Designing a nanobody against the regulator of nucleoside diphosphate kinase from Hyphomicrobium

Our target was the regulator of nucleoside diphosphate kinase from Hyphomicrobium, or possibly one domain of it: MLFHPVSEALPQIFVSENEERSLFTLATAADLTQRSRDAAQSLLRELERAHVVSEEKVPRNVVRMNSRVEFVLDDTNRRRVEIVYPRDADIDAGKISILTPVGAALFGLSAGQMMMLQGNDGRPHKLRVISVVQRSTSS
The binder was a nanobody of 113 residues, and it started from this sequence: QVQLVESGGGLVQPGRSLRLSCAASGYDISRVLAAWYRQAPGKQRELVASIVRYVPIKYADSVKGRFTISRDNGKNTVYLQMNSLKPEDTAVYYCNVGWGRYWGQGTQVTVSS

Co-folded model of the target and the binder:
């Protein structure tokens, strides 16, 4: 479950039209086959409330698929990851699946925003996005 | 307040048809998964049908060809058309929207001669 620790309002998130469609399809299939169900449901609920925009109008500081994200976990644990589709996950290369608690929590956030999530261990964790670097889509 | 109101259940003879409706208020169902589940006495609740954009409609094998899920976004309502009803379709039918988030109270369908 995703929430904001100091207010009941969730942070505003953005998603491109293409990514909304692909992630919605992916997460729905995961939910129906009961694979990564909690992360899939969290992502679907975020997509439900997201501002859907054209590709070129997604702000550049927003976490997208294949973004390289630097964030702080629980105020102390600085991490760097790339958000990927499940088939491209590679923990040793720092590539985490969108269908993980961290991946779903980070997606759509802007640099500077924070989110609370419940991890696989059943305990709450705080994520704060420090920076977002977008992957080039050309050449 | 989110409310799901199921209707259209009842007692019918085998071979007949029923149409279940689930009208939602306080929650827009146009962009979320909507599903019908059923639970017969002494059995676990099972998925009957689900509908969501982008993804093919899913049916339980036992109802394929006989049941049709649909929705009317203008009325914020999801339907289950149940044709060629059999005694084994007897159950309480539940509407579910939002990937498990909201559930109706259920409507009884009884198919007996």
């Amino acid at each position: 479950m995703l929430f904001h620790p100091v207010s009941e309002a969730l942070p505003q998130i953005f998603v491109s039209e293409n990514e909304e469609r692909s992630l919605f399809t992916l997460a729905t299939a995961a939910d129906l086959t009961q694979r990564s169900r909690d992360a899939a449901q969290s992502l679907l609920r975020e997509l439900e409330r997201a501002h859907v925009v054209s590709e070129e109008k997604v702000p550049r500081n927003v976490v997208r698929m294949n973004s390289r994200v630097e964030f702080v976990l629980d105020d102390t644990n600085r991490r760097r990851v790339e958000i990927v589709y499940p088939r491209d996950a590679d923990i040793d290369a720092g590539k985490i699946s969108i269908l993980t608690p961290v991946g779903a929590a980070l997606f759509g956030l802007s640099a500077g925003q924070m989110m609370m999530l419940q991890g696989n261990d059943g305990r709450p964790h705080k994520l704060r996005v420090i920076s977002v670097v977008q992957r080039s889509t050309s050449s | 307040q989110v409310q799901l109101v199921e209707s259209g259940g009842g007692l019918v003879q085998p071979g007949r048809s029923l149409r279940l409706s689930c009208a939602a208020s306080g929650y827009d169902i146009s962009r979320v998964l909507a599903a019908w589940y059923r639970q017969a006495p002494g059995k676990q609740r099972e998925l009957v049908a689900s509908i969501v954009r982008y993804v093919p409609i899913k049916y339980a094998d036992s109802v394929k060809g006989r049941f049709t899920i649909s929705r009317d976004n203008g009325k914020n309502t999801v339907y289950l058309q149940m044709n060629s009803l059999k005694p084994e379709d007897t159950a309480v039918y539940y509407c579910n929207v939002g990937w498990g988030r909201y559930w109706g109270q259920g409507t009884q369908v009884t198919v007996s001669s």

Residues are numbered sequentially along each chain. The structures we will look at, and every gain, loss or tie, were computed, not measured in a laboratory.

The site on the target was mostly helical. It offered acidic side chains at Glu20, Glu46 and Glu48, basic ones at Arg21, Arg45 and Arg49, and greasy surface at Phe24 and Leu44. In the starting model, the binder's first loop placed Tyr27 and Val32 against target Glu48, and Arg31 in a salt bridge with target Glu20. From the second loop, Val52, Arg53 and Tyr54 lay on target Phe24, and Arg53 also paired with Glu20. From the third loop, Trp99 covered target Phe24 and Leu44, while Arg101 sat near Arg45, a residue of like charge. Each trial altered the best design so far, which I'll call the parent sequence.

The first trial was valine 32 to serine, in the first loop. Against the parent sequence, this change was predicted to leave an unchanged binder. Val32 had packed on target Glu48, and Ser32 made only slight contact there. Elsewhere, the binder's Arg31 gained a hydrogen bond to the backbone of target Leu47, and Arg101 a salt bridge with Glu48. Perhaps those polar gains offset the lost packing. The parent sequence stayed as it was.

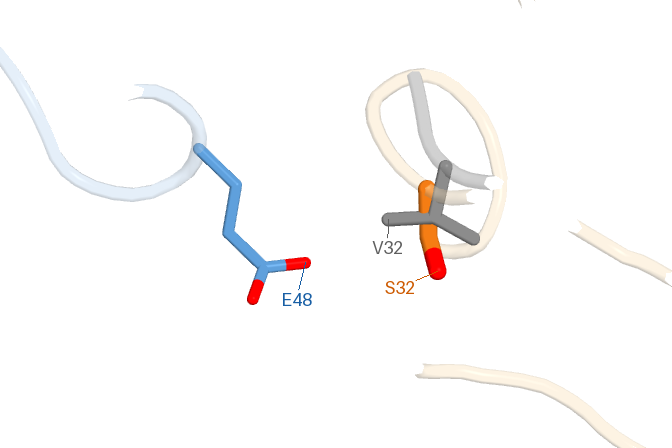
Close-up of valine 32 to serine, with the old side chain in gray, the new one in orange and target Glu48 in blue. These views use one predicted model apiece and draw its polar contacts as dashes; the description keeps to bonds found in a majority of the models.

Next came lysine 58 to arginine, at the end of the second loop. Carrying this change, the modelled complex appeared as stable as the parent sequence's. Lys58 had packed on target Leu32. Arg58 kept that packing and its positive charge, and added a hydrogen bond to Leu32's backbone. The extra bond brought no predicted gain, and the contacts don't say why. The change was not carried forward.

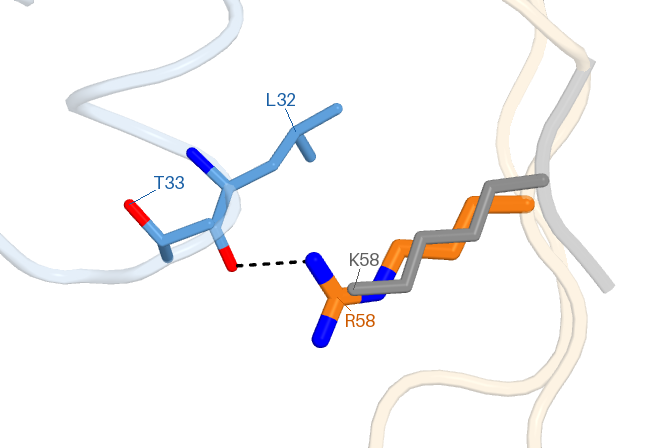
Close-up of lysine 58 to arginine, with target Leu32 and Thr33.

The third trial combined tyrosine 27 to lysine, valine 55 to leucine and glycine 98 to arginine. The computed effect on target engagement was a large reduction relative to the parent sequence. Tyr27 had hydrogen-bonded to and packed on target Glu48, Val55 had packed on Thr25 and Thr28, and Gly98 had sat close to Arg45. The model gave no dependable placement for the variant, so we can't list its new contacts. One plausible problem was a large, positive side chain arriving near target Arg45, but three changes came together and none can be singled out. The parent sequence was kept.

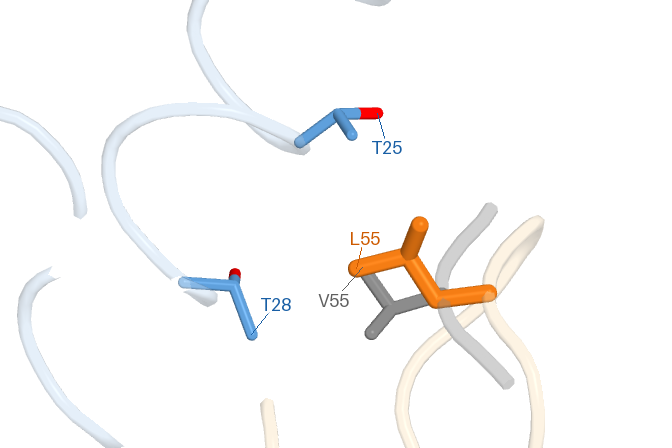
Close-up of valine 55 to leucine, with the variant laid onto the earlier design's pose and target Thr25 and Thr28 shown.

Let's talk about tyrosine 54 to tryptophan, in the second loop. It was predicted to help binding to the target. Tyr54 had hydrogen-bonded to target Glu20 and packed on Glu20, Arg21 and Phe24. Trp54 gave up the hydrogen bond but kept all three packing contacts. The likely reason is that tryptophan's larger aromatic surface more than repaid the lost bond. This design became the new parent sequence.

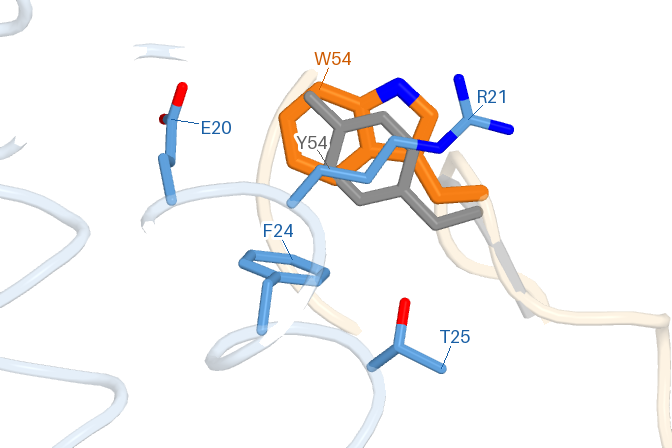
Close-up of tyrosine 54 to tryptophan, with target Glu20, Arg21, Phe24 and Thr25.

The fifth trial joined tyrosine 27 to arginine, glycine 98 to serine and glycine 100 to asparagine. In the presence of these changes, predicted binding to the target appeared strongly diminished. Tyr27 had been bonded to target Glu48, while both glycines had only brushed Arg45. An arginine might have been expected to suit an acidic neighbor like Glu48, so charge alone doesn't explain the drop. With no trustworthy pose, the cause stays open. The parent sequence did not change.

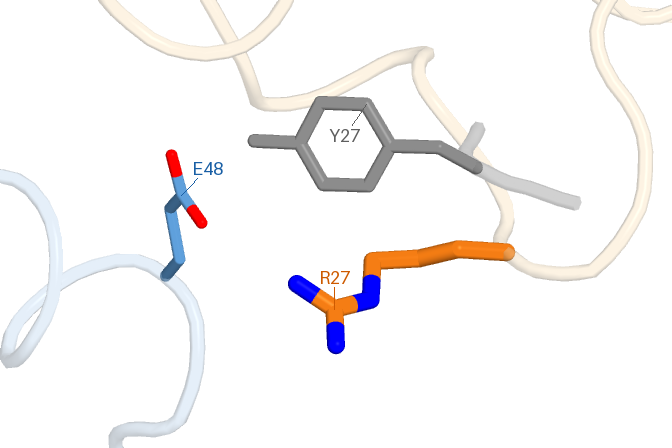
Close-up of tyrosine 27 to arginine, with target Glu48.

Then came tyrosine 27 to leucine, serine 50 to isoleucine and arginine 53 to glycine. Against the parent sequence, this set was predicted to leave a much poorer binder. Tyr27 had hydrogen-bonded to target Glu48, Ser50 had lightly touched Leu32, and Arg53 had held a salt bridge with Glu20 while packing on Phe24. Glycine has no side chain with which to replace that salt bridge, which may have contributed. The model could not place the variant reliably, and the three effects can't be separated. The set was dropped.

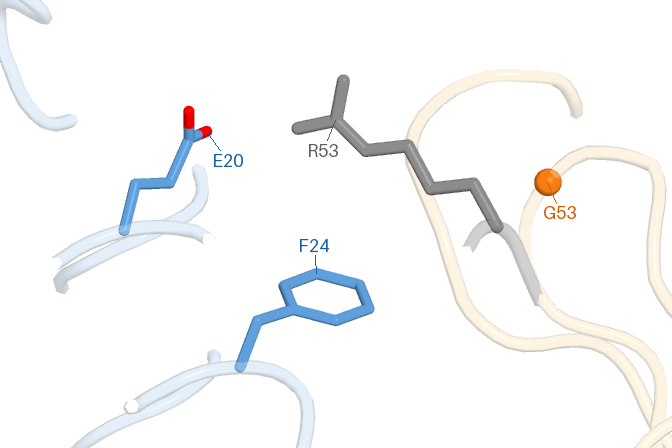
Close-up of arginine 53 to glycine, with the variant laid onto the earlier design's pose and target Glu20 and Phe24 shown.

The seventh trial brought together valine 32 to serine, valine 52 to asparagine and glycine 98 to serine. Carrying all three, the complex with the target appeared more stable than the parent sequence's, by computation. The binder shifted on the site. Ser32 and Ser98 both hydrogen-bonded to target Glu48, and Asn52 kept the packing on Phe24. Arg31 now bonded to the backbones of Leu47 and Glu48 and packed on Glu48. In exchange, Tyr27 let go of Glu48, and Arg53 no longer packed on Phe24. The extra polar contacts around acidic Glu48 may account for the gain, though it belongs to the set and not to any one change. This became the new parent sequence.

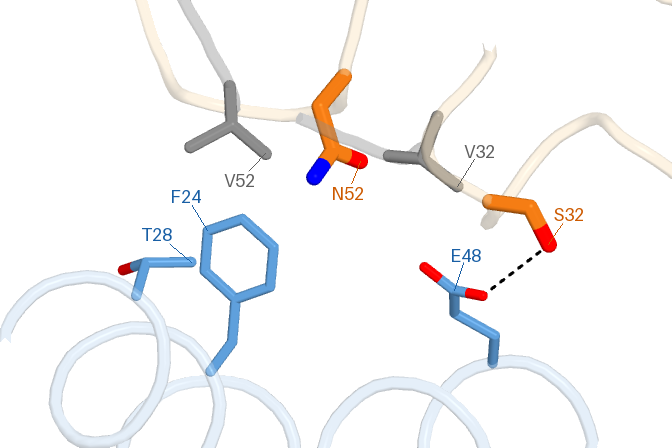
Close-up of valine 52 to asparagine and valine 32 to serine, with target Phe24, Thr28 and Glu48.

The next trial was leucine 33 to tyrosine, serine 98 to histidine and tryptophan 99 to methionine. The computed effect on target engagement was again a large reduction relative to the parent sequence. Leu33 had bonded to target Glu48 through its own backbone, and Ser98 through its side chain. Trp99 had packed on Asp31, Gln41, Leu44 and Arg45, with hydrogen bonds to Arg45 and Glu48. Methionine lacks the aromatic ring and can't make the side-chain hydrogen bond to Glu48, a reasonable suspect within an inseparable trio. No reliable pose emerged, and the parent sequence remained.

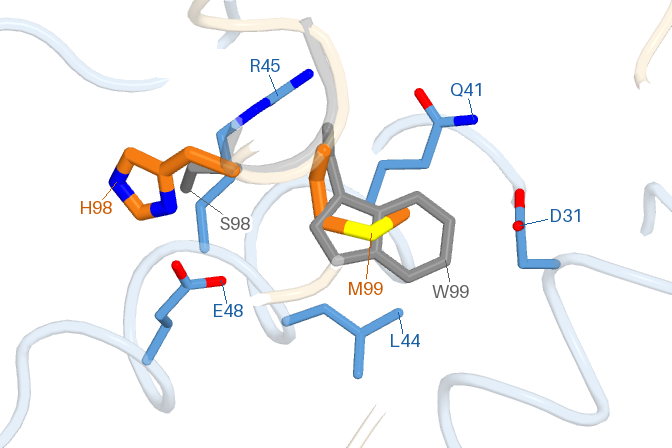
Close-up of tryptophan 99 to methionine and serine 98 to histidine, with target Asp31, Gln41, Leu44, Arg45 and Glu48.

Let's talk about arginine 31 to isoleucine, arginine 53 to lysine and serine 98 to tryptophan. Together they were predicted to hurt binding to the target badly. Arg31 and Arg53 had both formed salt bridges with target Glu20. Arg31 had also bonded to the backbones of Leu47, Glu48 and Ala50, and Ser98 to Glu48. Isoleucine carries no charge, so Arg31's salt bridge could not survive, and that may be part of the loss. The shares of the other two are unknown, as is the variant's pose. None was carried forward.

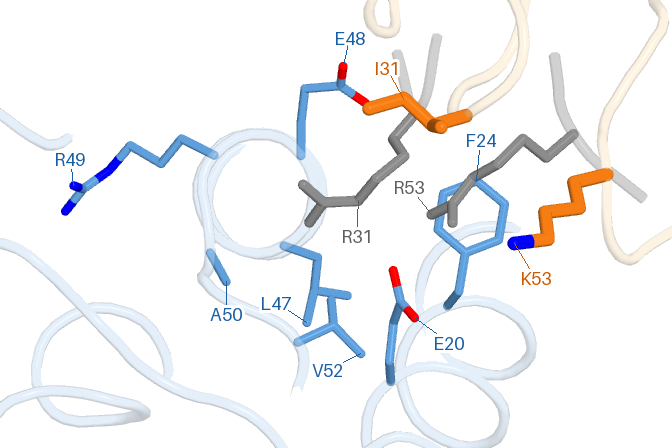
Close-up of arginine 31 to isoleucine and arginine 53 to lysine, with target Glu20, Phe24, Leu47, Glu48, Arg49, Ala50 and Val52.

The tenth trial was serine 32 to valine, serine 98 to glycine and glycine 100 to asparagine. The first two restored the starting residues. In the presence of these changes, predicted binding appeared greatly diminished. Both serines had hydrogen-bonded to target Glu48, and Gly100 had made no lasting contact. Glycine 98 has no side chain to make its bond, which may have mattered, but the new asparagine could equally have done harm. The variant had no credible pose, and the parent sequence stood.

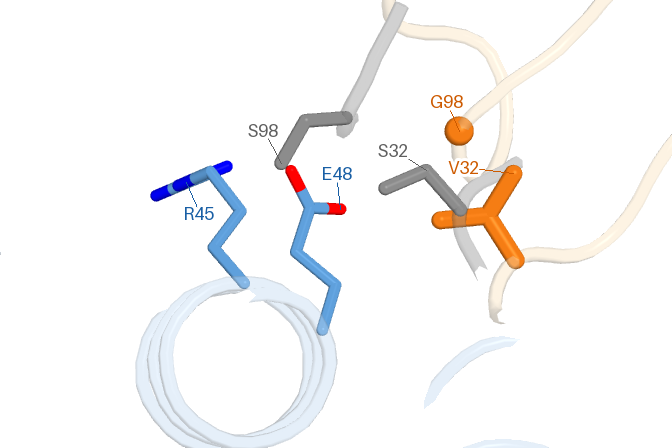
Close-up of serine 32 to valine and serine 98 to glycine, with target Arg45 and Glu48.

Next were leucine 33 to arginine, arginine 53 to proline and arginine 101 to serine. Against the parent sequence, they were predicted to leave a far poorer binder. This time the pose could be read. Arg33 kept the backbone hydrogen bond to target Glu48. Pro53 lost the salt bridge with Glu20, and Ser101 made little of the contact Arg101 had made with Arg45. Nearby, Asn52 came away from Phe24, and Trp54 from Glu20 and Arg21. Proline's lack of charge explains the missing salt bridge, but not how much each change cost. The trio was set aside.

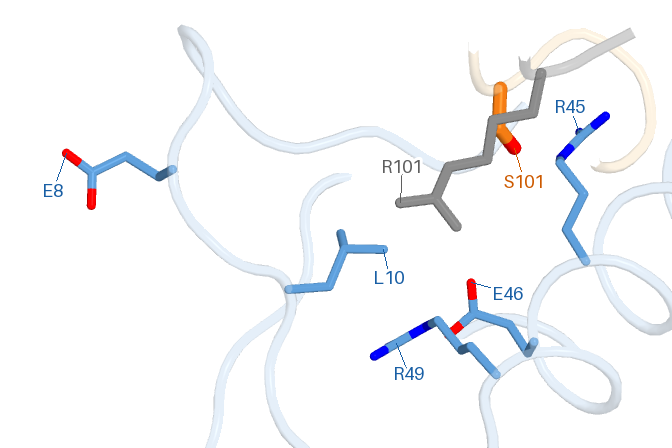
Close-up of arginine 101 to serine, with target Glu8, Leu10, Arg45, Glu46 and Arg49.

Serine 98 to arginine was then tried alone. Carrying this change, the modelled complex appeared far less stable than the parent sequence's. Ser98 had hydrogen-bonded to target Glu48; Arg98 could not be placed with confidence. Arginine is much larger than serine, so crowding is a fair inference, though without a pose it is only that. Here, at least, the predicted loss belongs to one change. The parent sequence kept its serine.

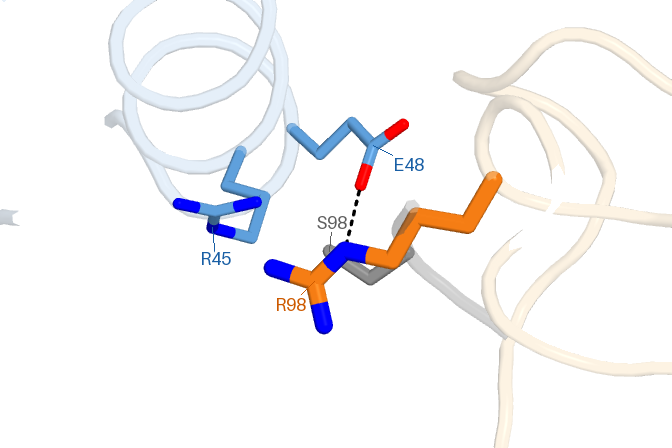
Close-up of serine 98 to arginine, with target Arg45 and Glu48.

The thirteenth trial combined leucine 33 to phenylalanine, valine 55 to leucine and serine 98 to threonine. The computed effect on target engagement was a steep reduction relative to the parent sequence. Phe33 kept its backbone hydrogen bond to target Glu48. Leu55 packed on Thr28 where Val55 had packed on Phe24, and Thr98 packed on Arg45 instead of bonding to Glu48. Trp99 gained packing on Glu48, but Arg31 and Ser32 lost theirs, and Arg31 also lost its bond to Leu47's backbone. Threonine still has a hydroxyl, so its added bulk may have disturbed the fit. The three changes can't be untangled, and none was kept.

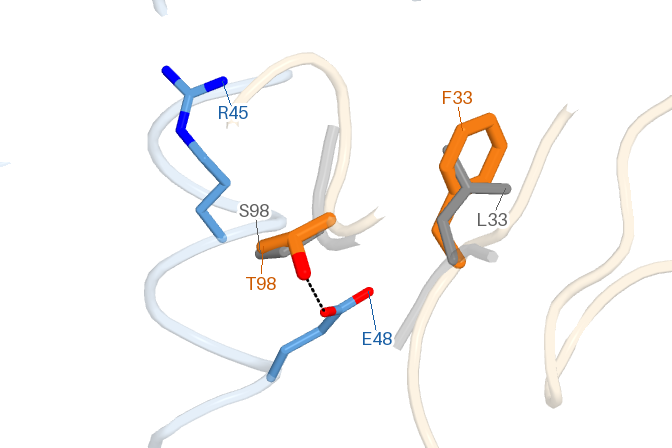
Close-up of serine 98 to threonine and leucine 33 to phenylalanine, with target Arg45 and Glu48.

Let's talk about leucine 33 to arginine, now by itself. It was predicted to help binding to the target. The backbone hydrogen bond from position 33 to target Glu48 was unchanged, and the binder's Arg101 gained a bond to Arg45's backbone. Arg33's side chain showed no listed contact of its own, so the contacts explain the gain only in part. A positive charge near acidic Glu48 may have helped. The design with Arg33 became the parent sequence.

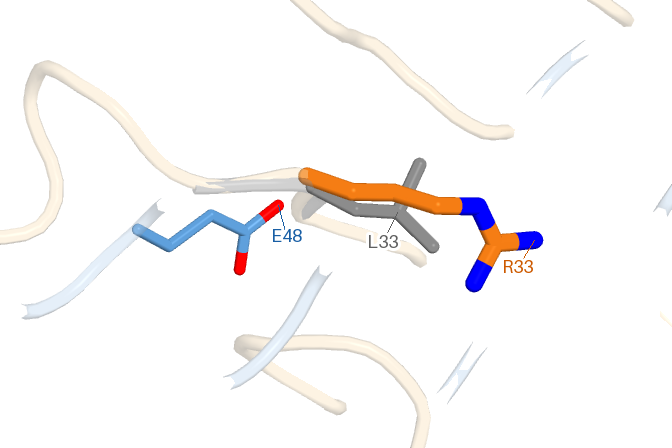
Close-up of leucine 33 to arginine, with target Glu48.

Serine 32 to alanine followed. In its presence, predicted binding to the target appeared unaffected. Ser32 had both hydrogen-bonded to and packed on target Glu48, and Ala32 kept only the packing. That single hydrogen bond seems to have been worth little in this setting. The parent sequence kept Ser32.

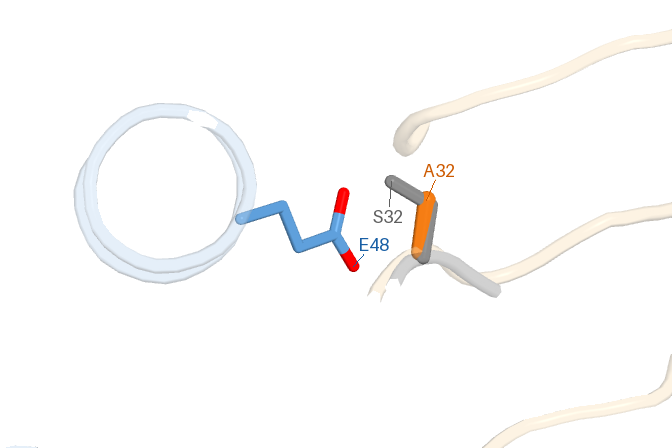
Close-up of serine 32 to alanine, with target Glu48.

Then came aspartate 28 to serine, also in the first loop. Against the parent sequence, it was predicted to leave an unchanged binder. Neither Asp28 nor Ser28 made a lasting contact with the target, which fits the result. Asp28 stayed.

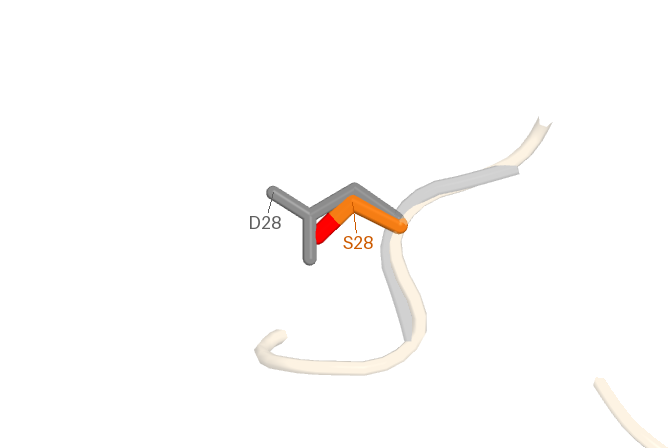
Close-up of aspartate 28 to serine, with no target residue close enough to be drawn.

That was the last trial, and the overall best was the design from the fourteenth. It carried five changes from the start, Ser32, Arg33, Asn52, Trp54 and Ser98, and was predicted to be a far better binder than the starting design: QVQLVESGGGLVQPGRSLRLSCAASGYDISRSRAAWYRQAPGKQRELVASINRWVPIKYADSVKGRFTISRDNGKNTVYLQMNSLKPEDTAVYYCNVSWGRYWGQGTQVTVSS

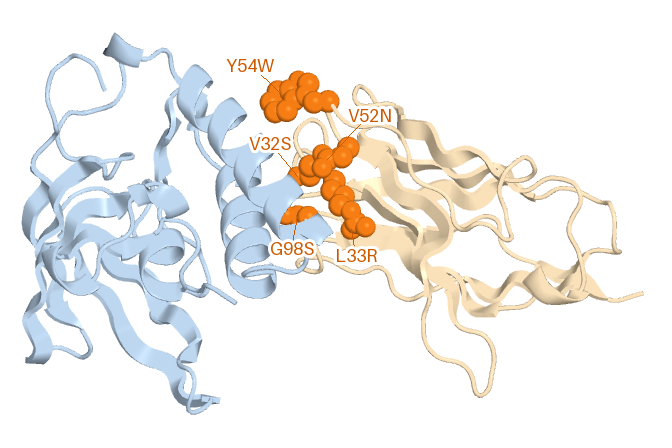
The whole final complex, with the target in pale blue, the binder in pale orange and the side chains that differ from the start as orange spheres.

So what does this target want from a binder? The predictions favor positive charge facing its acidic residues. In the final model, binder Arg31 and Arg53 paired with target Glu20, and Arg101 with Glu46, even though Arg101 sat near the like-charged Arg45 and Arg49. Replacements at these three positions appeared only in sets that fell badly, so keeping the arginines is prudent, not proven. Arginine at 33 has firmer support, since it helped when tried alone.

They also favor broad aromatic surface. Tryptophan at 54, against Arg21 and Phe24, beat tyrosine in a direct comparison. Trp99, lying across Asp31, Gln41, Leu44 and Arg45, looks worth keeping, though its only replacement came in a failing set.

Position 98 seems to want something small and polar, such as serine beside Glu48. Arginine there was heavily penalized on its own, while histidine, tryptophan, threonine and a return to glycine all appeared in failing sets. Serine itself arrived in a winning set but had also been in a losing one, so its own share is uncertain. So is that of Asn52, which packed on Phe24 and came in the same winning set.

Some positions looked forgiving. Serine matched valine at 32 in the starting design, and alanine later matched serine; 28 and 58 each tolerated the one change tried. Be cautious with asparagine at 100, leucine at 55 and replacements for Tyr27, which turned up only in losing company. Above all, the predictions favor avoiding bulk at 98 and keeping the charged and aromatic contacts together.